Target, a chitin-binding type-2 domain-containing protein from Mytilus (possibly a single domain of it): MLTFLVFMIVGAIVLKADDEPCDNKRCDPDILLKECRNDPTLLLPHPGECQVYYDCSVLYENVPRYFEQHLEECRYPLLFSTKSLKCEQPEDVDCGERREYKDRCDYRREQCGTSHCYCQLRYPSCIGKTDGLNSFPYRPNTPYYIICENQRLKSAGLCGKDSVTGKQMFFIKDGCF

Starting design, a 73-residue minibinder: GITLRELAESLEVEANDESDPNAAAKLREARDFSYSAADLLKEEYGADSEEGKEEFMNMLKYFLKERGLSIKQ

The predicted pose of the binder on its target:
Amino acid sequence: MLTFLVFMIVGAIVLKADDEPCDNKRCDPDILLKECRNDPTLLLPHPGECQVYYDCSVLYENVPRYFEQHLEECRYPLLFSTKSLKCEQPEDVDCGERREYKDRCDYRREQCGTSHCYCQLRYPSCIGKTDGLNSFPYRPNTPYYIICENQRLKSAGLCGKDSVTGKQMFFIKDGCF
Amino acid sequence: GITLRELAESLEVEANDESDPNAAAKLREARDFSYSAADLLKEEYGADSEEGKEEFMNMLKYFLKERGLSIKQ
């Protein structure tokens, strides 16, 4: 009696113990939907992308492009913290196995909604760039520059005019001249 | 005179004629870049600026060179 019940209980535990809505790469939409019905306030990290999470209270009448039901995305550059269950600054988030995108153009919400759009011309990549002033990509030797911090785009700007000559300065190599 | 948008449209025609799907994808990326650059430069210089056309061509040359392509005459 007891030995038979122990084997039955162990078998049932094994079948139920690892049933998660999301694994390392993807969420099973049927399991996620069931979990959201059970707990409409549930927040779950996306298993692949650090800035993406599921919010069971979110239900789209029309799912946005590149999105899914219950899917939300932190505003760039924020990442979803599994400690606080909130979008927080990158320095305060441990992404774990989730990919940390540093480029604004890799955020789903920032993808162009139409053709004839090139996101990195608006929000250039700082990947591989030093902190501080950098040449504006595809526009070298112009007045335009970008500011990078920890490989993230902080801002873009325009060189001023020379205080003596009044002439427009240009970003050359590492500064405005 | 020829507009920056018309230059961008020529890349779409070239991409549609390209039989190698990897090359066609690069040309369509160049098309999207060119439309975005044309819009940006139209705001900065105005629609018929010779300075705007010069910068457009330079931007496109840098973009294509990075991808192993060149502007065809």

Binder helices 2 and 3 face a site made of target loop residues H116, C117, Y118, F136, Y138 and R139, helical L121 and R122, and strand residue Y144. Residues numbered above 100 are always the target's, and the rest are the binder's. All structures and effects on binding here are computed predictions, not measurements.

## Variant 1: S36T

S36, in helix 2, lies against target Y118 and hydrogen-bonds to its backbone. Predicted binding with S36T improves. Threonine keeps both interactions and also reaches L121 and R122, so its methyl group probably adds packing without sacrificing the hydroxyl. This variant becomes the current lead.

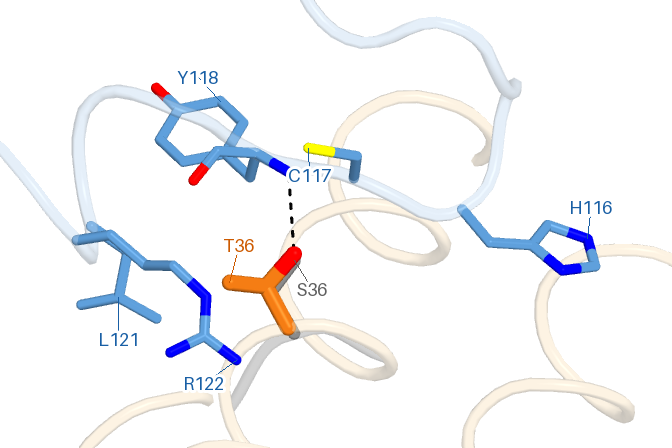
S36T beside target Y118, L121 and R122, with the old side chain gray, the new one orange and target residues blue. Only one of the repeated predictions is pictured each time, with dashes for its possible hydrogen bonds; only those that persist from model to model count as bonds in the text.

## Variant 2: F33E

F33, in helix 2, nestles among target Y118, L121 and Y138. Taken alone, F33E is predicted to bind far less tightly than the current lead. No reliable pose emerges, plausibly because a carboxylate is a poor substitute for a ring in this largely nonpolar patch.

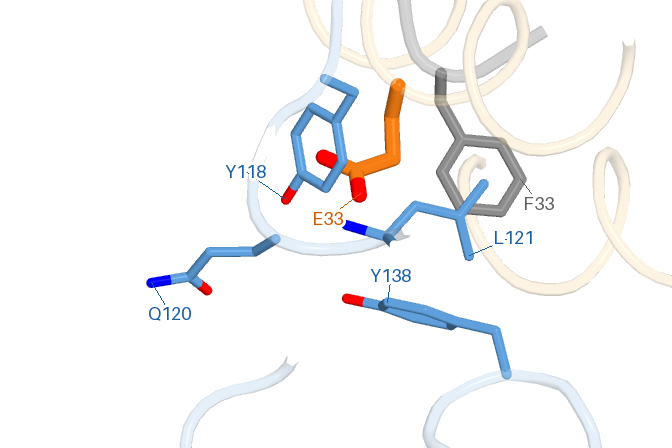
F33E laid onto the earlier pose, with target Y118, L121 and Y138.

## Variant 3: Y35K

Y35, in helix 2, rests against target H116. The computed effect of Y35K is strongly unfavorable, and the binder's placement becomes uncertain. The histidine may need a flat ring to lean on, which a flexible, charged lysine cannot supply.

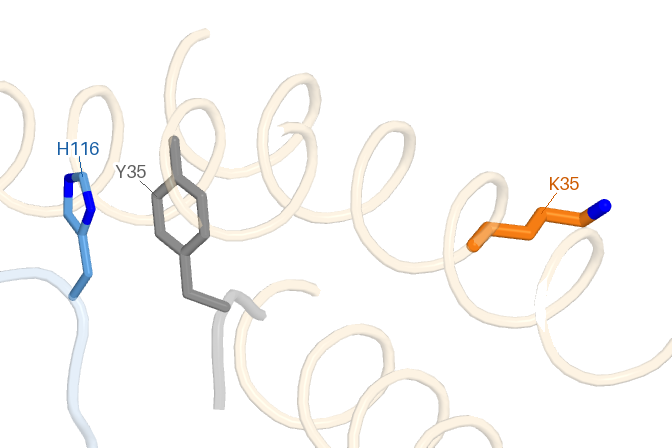
Y35K laid onto the earlier pose, with target H116.

## Variant 4: R31A/E55T/F63N

R31, in helix 2, grazes target S115 and H116. In helix 3, E55 forms a salt bridge with R139, and F63 contacts Y118 and Y138. With R31A/E55T/F63N, the modelled hold on the target is much looser, with no dependable pose. Losing the ion pair or the aromatic packing could be responsible, but the edits are not separated.

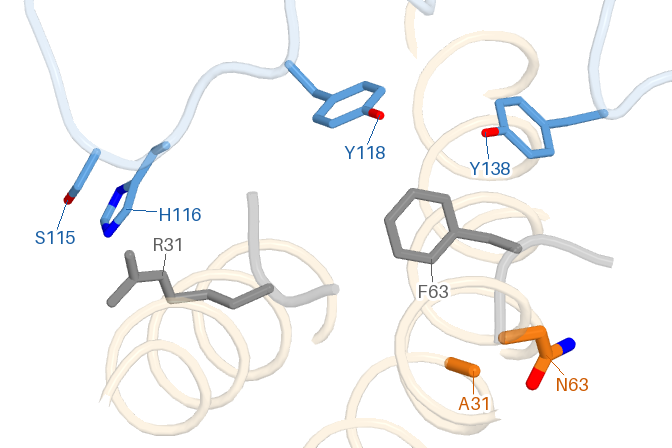
F63N and R31A laid onto the earlier pose, with target H116, Y118 and Y138.

## Variant 5: P21E/T36S/A37L

Loop residue P21 has no lasting target contact, T36 touches Y118, L121 and R122, and A37 in helix 2 just brushes L121. Relative to the current lead, P21E/T36S/A37L is expected to bind much worse.

L37 packs against L121, and S36 hydrogen-bonds to the backbone of H116, C117 and Y118 but reaches neither L121 nor R122. M59 moves from L121 to Y138, E44 stops packing against Y144, and E66 loses its hydrogen bond to Y138. Leucine may be crowding the interface, though undoing S36T could also contribute.

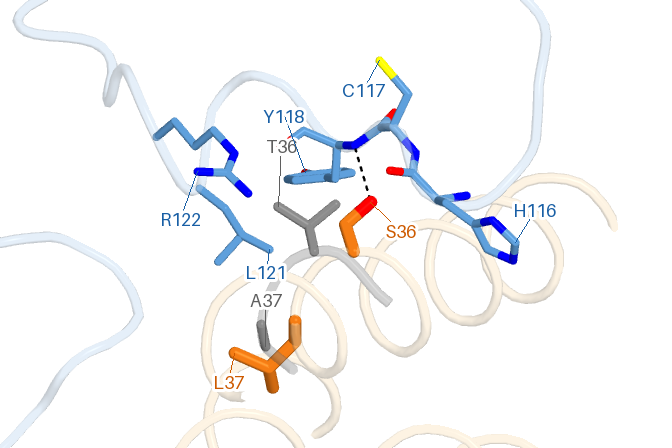
T36S and A37L with target C117, Y118, L121 and R122.

## Variant 6: L40F

L40, in helix 2, makes only glancing contact with target L121, R122 and R139. When L40F is introduced, predicted binding is weakened. The ring settles against F136 and R139 instead of L121 and R122, and may be too rigid to fit the space well.

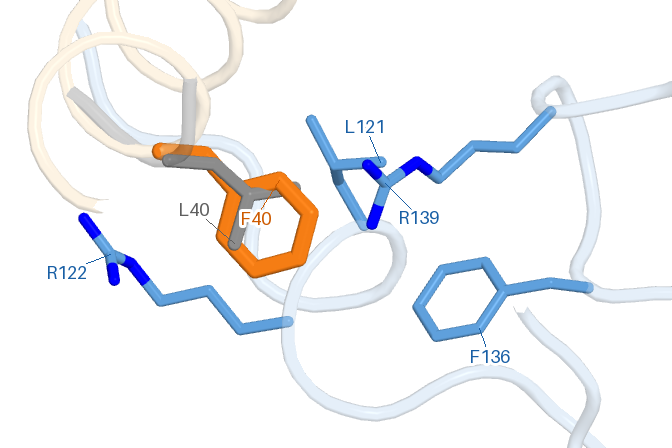
L40F with target L121, R122, F136 and R139.

## Variant 7: Y35H/T36V/E55N

Y35 contacts target H116, T36 hydrogen-bonds to the Y118 backbone, and E55 pairs with R139. Computed binding with Y35H/T36V/E55N worsens sharply, and the pose is unresolved. The variant shrinks a ring, removes a hydroxyl and neutralizes a charge, any of which might matter.

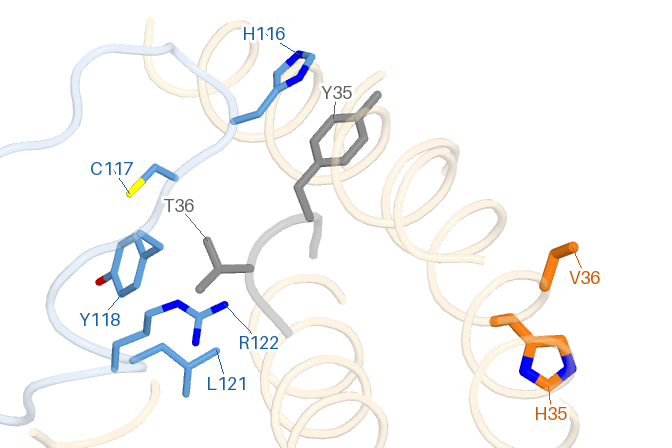
T36V and Y35H laid onto the earlier pose, with target H116, Y118 and L121.

## Variant 8: A37F/L40K/E66M

A37 and L40 lightly touch target L121, with L40 also near R122 and R139, while E66 in helix 3 hydrogen-bonds to Y138. The A37F/L40K/E66M variant is predicted to bind far less tightly than the current lead and has no trustworthy pose. Bulk at 37, a positive charge near two arginines and the missing hydrogen bond are all possible causes.

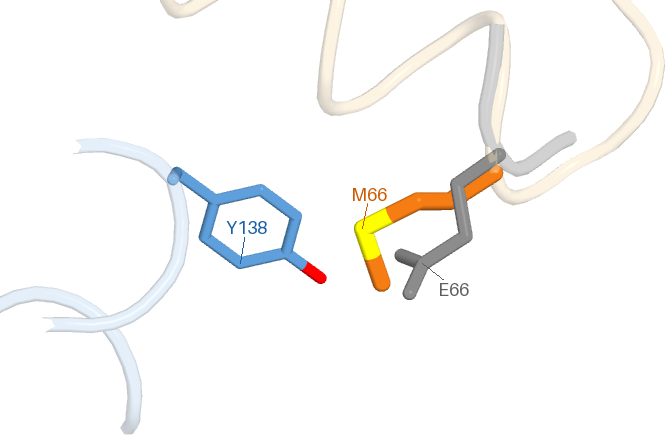
E66M laid onto the earlier pose, with target Y138.

## Variant 9: L40M

L40 sits at the fringe of target L121, R122 and R139. The predicted effect of L40M is favorable. Methionine packs against L121, R122 and F136, and binder R67 gains a hydrogen bond to Y138. A flexible, unbranched chain seems to follow this surface better than leucine or phenylalanine. The current lead now carries S36T/L40M.

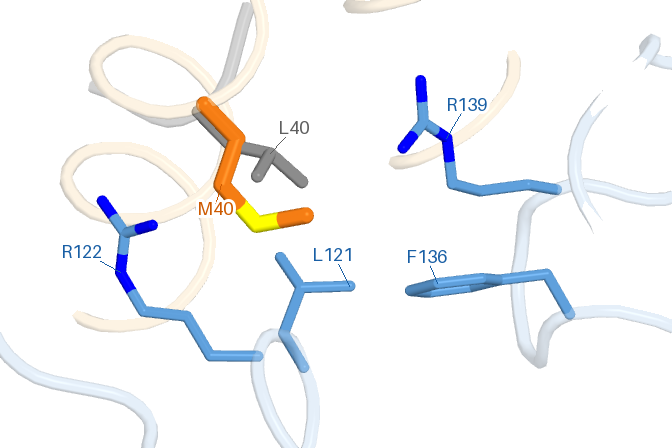
L40M with target L121, R122 and F136.

## Variant 10: R67K

R67, in helix 3, hydrogen-bonds to target Y118 and Y138. R67K leaves the modelled hold neither tighter nor looser and is not kept. Lysine only skims the two tyrosines, which suggests that these hydrogen bonds add little.

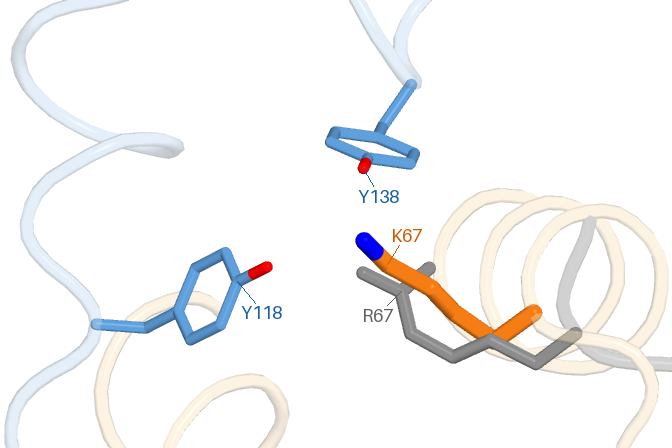
R67K with target Y118 and Y138.

## Variant 11: N22D

N22 lies in a loop without stable target contact. N22D is expected to bind about the same as the current lead. Aspartate finds no partner either, which probably explains the result, and the lead is unchanged.

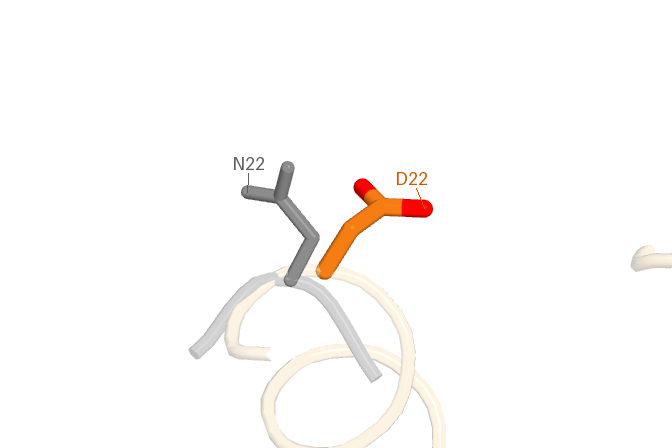
N22D, with no target residue close enough to draw.

## Variant 12: F33W

F33 sits between target Y118, L121 and Y138. When F33W is introduced, predicted binding is greatly weakened. Tryptophan touches the same residues, so the contacts do not explain the drop. Together with F33E, it suggests a space suited to both the size and the nonpolar character of phenylalanine.

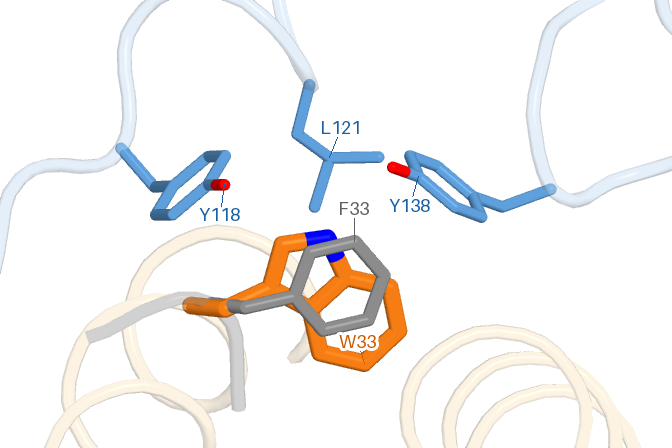
F33W with target Y118, L121 and Y138.

## Variant 13: L41D

L41, in helix 2, is in marginal contact with target R139. Predicted binding with L41D holds steady. Aspartate forms a salt bridge to R139, but binder E44 and E55 pair with that arginine from the start, so another acid may offer little. The edit is not carried forward.

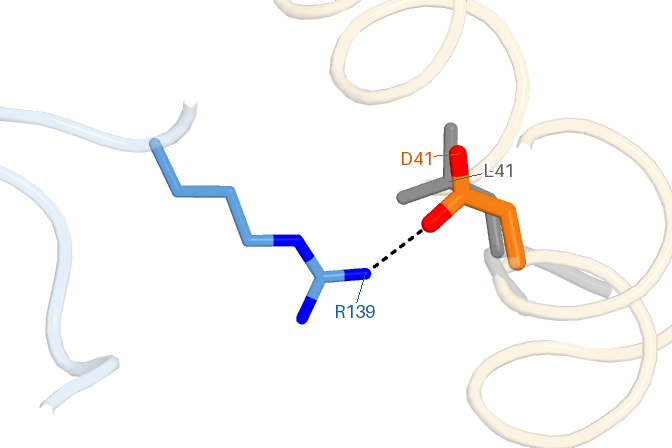
L41D with target R139.

## Variant 14: A37I/E43L

A37 brushes target L121, and E43 in helix 2 forms a salt bridge with R122. The A37I/E43L variant is computed to bind far less tightly than the current lead, with no convincing pose. Either edit could be the cause, although every larger residue tried at 37 accompanies a steep drop.

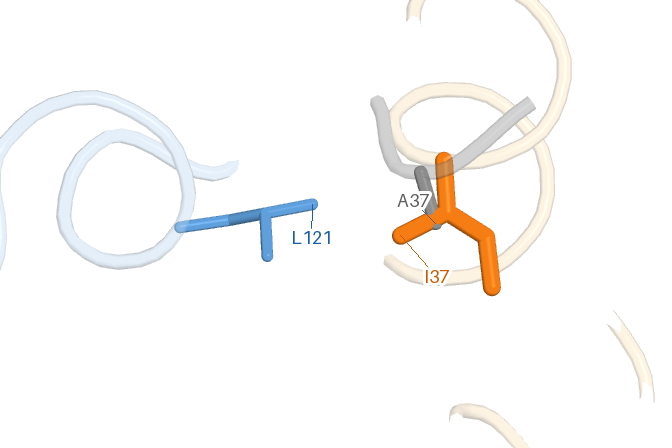
A37I with target L121.

## Variant 15: E43A

E43 pairs with target R122. The predicted effect of E43A is essentially nil, and the lead stays as it is. Alanine loses the contact and M40 comes off R122, but binder D39 takes over the salt bridge, perhaps compensating. This tolerance points toward A37I in the previous variant, without proving it.

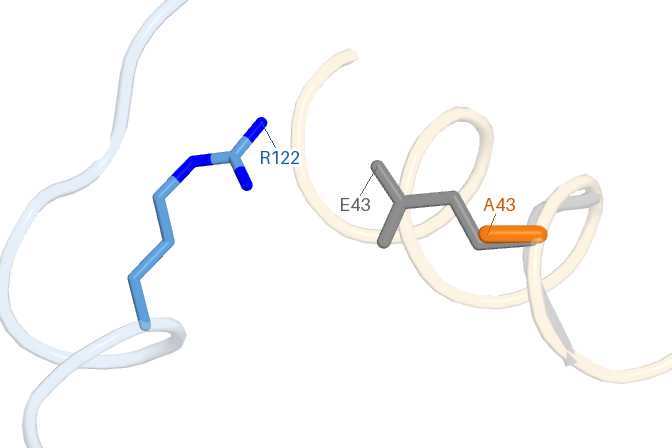
E43A with target R122.

## Variant 16: E18P/L60V/Y62A

E18 in a loop and L60 in helix 3 have no persistent target contact, while Y62 in helix 3 lies against Y138 and P140. With E18P/L60V/Y62A, the modelled hold is tighter. A62 keeps only a faint contact with Y138 and the other two gain none, so the contacts do not account for the improvement. The Y62 ring appears dispensable in this combination, and all three edits join the current lead.

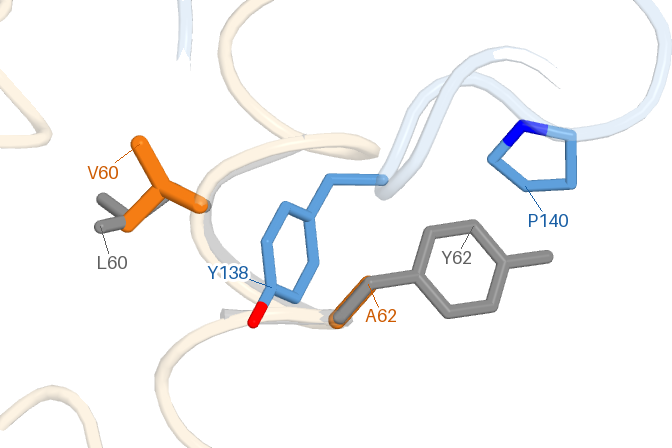
Y62A and L60V with target Y138 and P140.

## Variant 17: E6Q/G52A/R67K

E6 in helix 1 and G52 in helix 3 make no regular target contact, and R67 hydrogen-bonds to Y118 and Y138. Relative to the current lead, E6Q/G52A/R67K is expected to bind worse.

The pose shifts. A52 touches L158 and Q168 and makes a backbone hydrogen bond to Y144, K67 bonds to Q120, and E44 gains a salt bridge to R122. Meanwhile E29 leaves Y118 for T114, and F33 loses Y138. The new contacts apparently do not repay the disturbed packing around the tyrosines. G52A is a suspect, since R67K alone was neutral in an earlier lead, but it is not isolated.

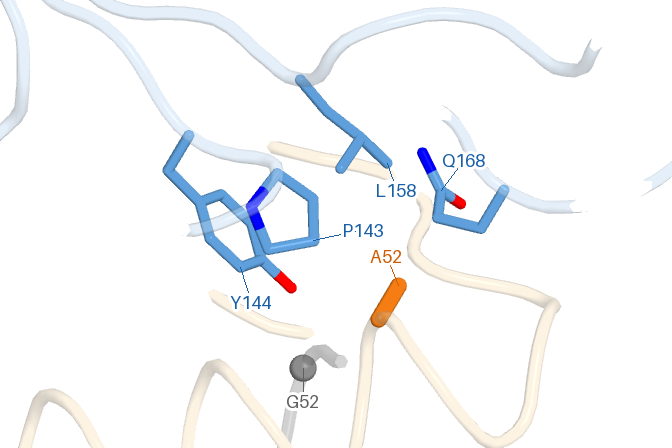
G52A with target Y144, L158 and Q168, the old binder laid onto the new pose.

## Variant 18: E6Q/Y45V

Neither E6 nor Y45, in helix 2, is in steady contact with the target. When E6Q/Y45V is introduced, predicted binding is improved. The new residues also stay clear of the target, so any benefit is presumably indirect and cannot be assigned to either one. Both edits are kept.

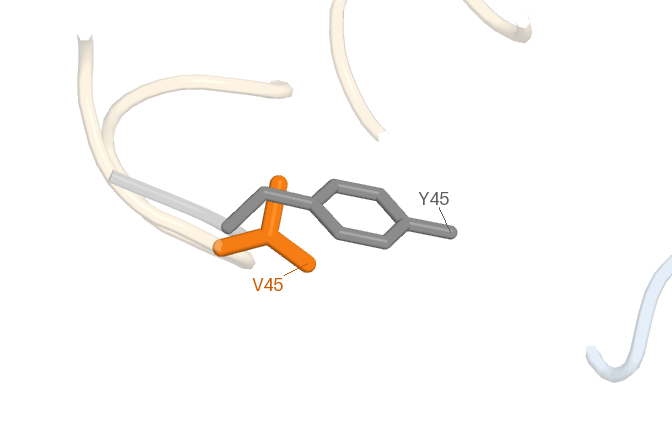
Y45V, with no target residue close enough to draw.

## The final design

The best design carries E6Q/E18P/S36T/L40M/Y45V/L60V/Y62A. It is predicted to bind far better than the start, with a confidently modelled interface.

Final sequence: GITLRQLAESLEVEANDPSDPNAAAKLREARDFSYTAADMLKEEVGADSEEGKEEFMNMVKAFLKERGLSIKQ

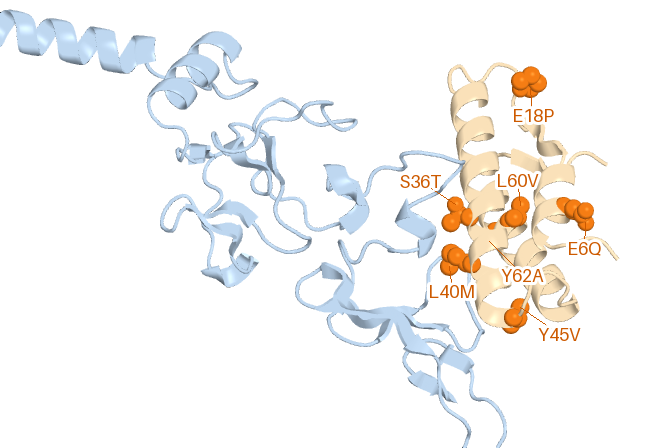
The final complex, with the target pale blue, the binder pale orange and side chains that differ from the start as orange spheres.

## What the target wants

The predictions favor a close fit around target Y118, L121 and Y138, with phenylalanine at binder 33, supported by F63 and M59. They also favor tyrosine at 35 against H116, threonine at 36 to combine a hydrogen bond to the Y118 backbone with packing, and flexible methionine at 40 against L121 and R122.

Around this core, the best design keeps acids E44 and E55 paired with R139, and hydrogen bonds from E29 to Y118 and E66 to Y138, although none is tested alone. Positions 43 and 67 tolerate the single edits tried, and an extra acid at 41 brings no predicted gain.

The predictions argue against glutamate or tryptophan at 33, lysine at 35 and phenylalanine at 40. Less certainly, since the evidence comes from combined edits, they favor keeping 37 small and leaving E55 and F63 in place.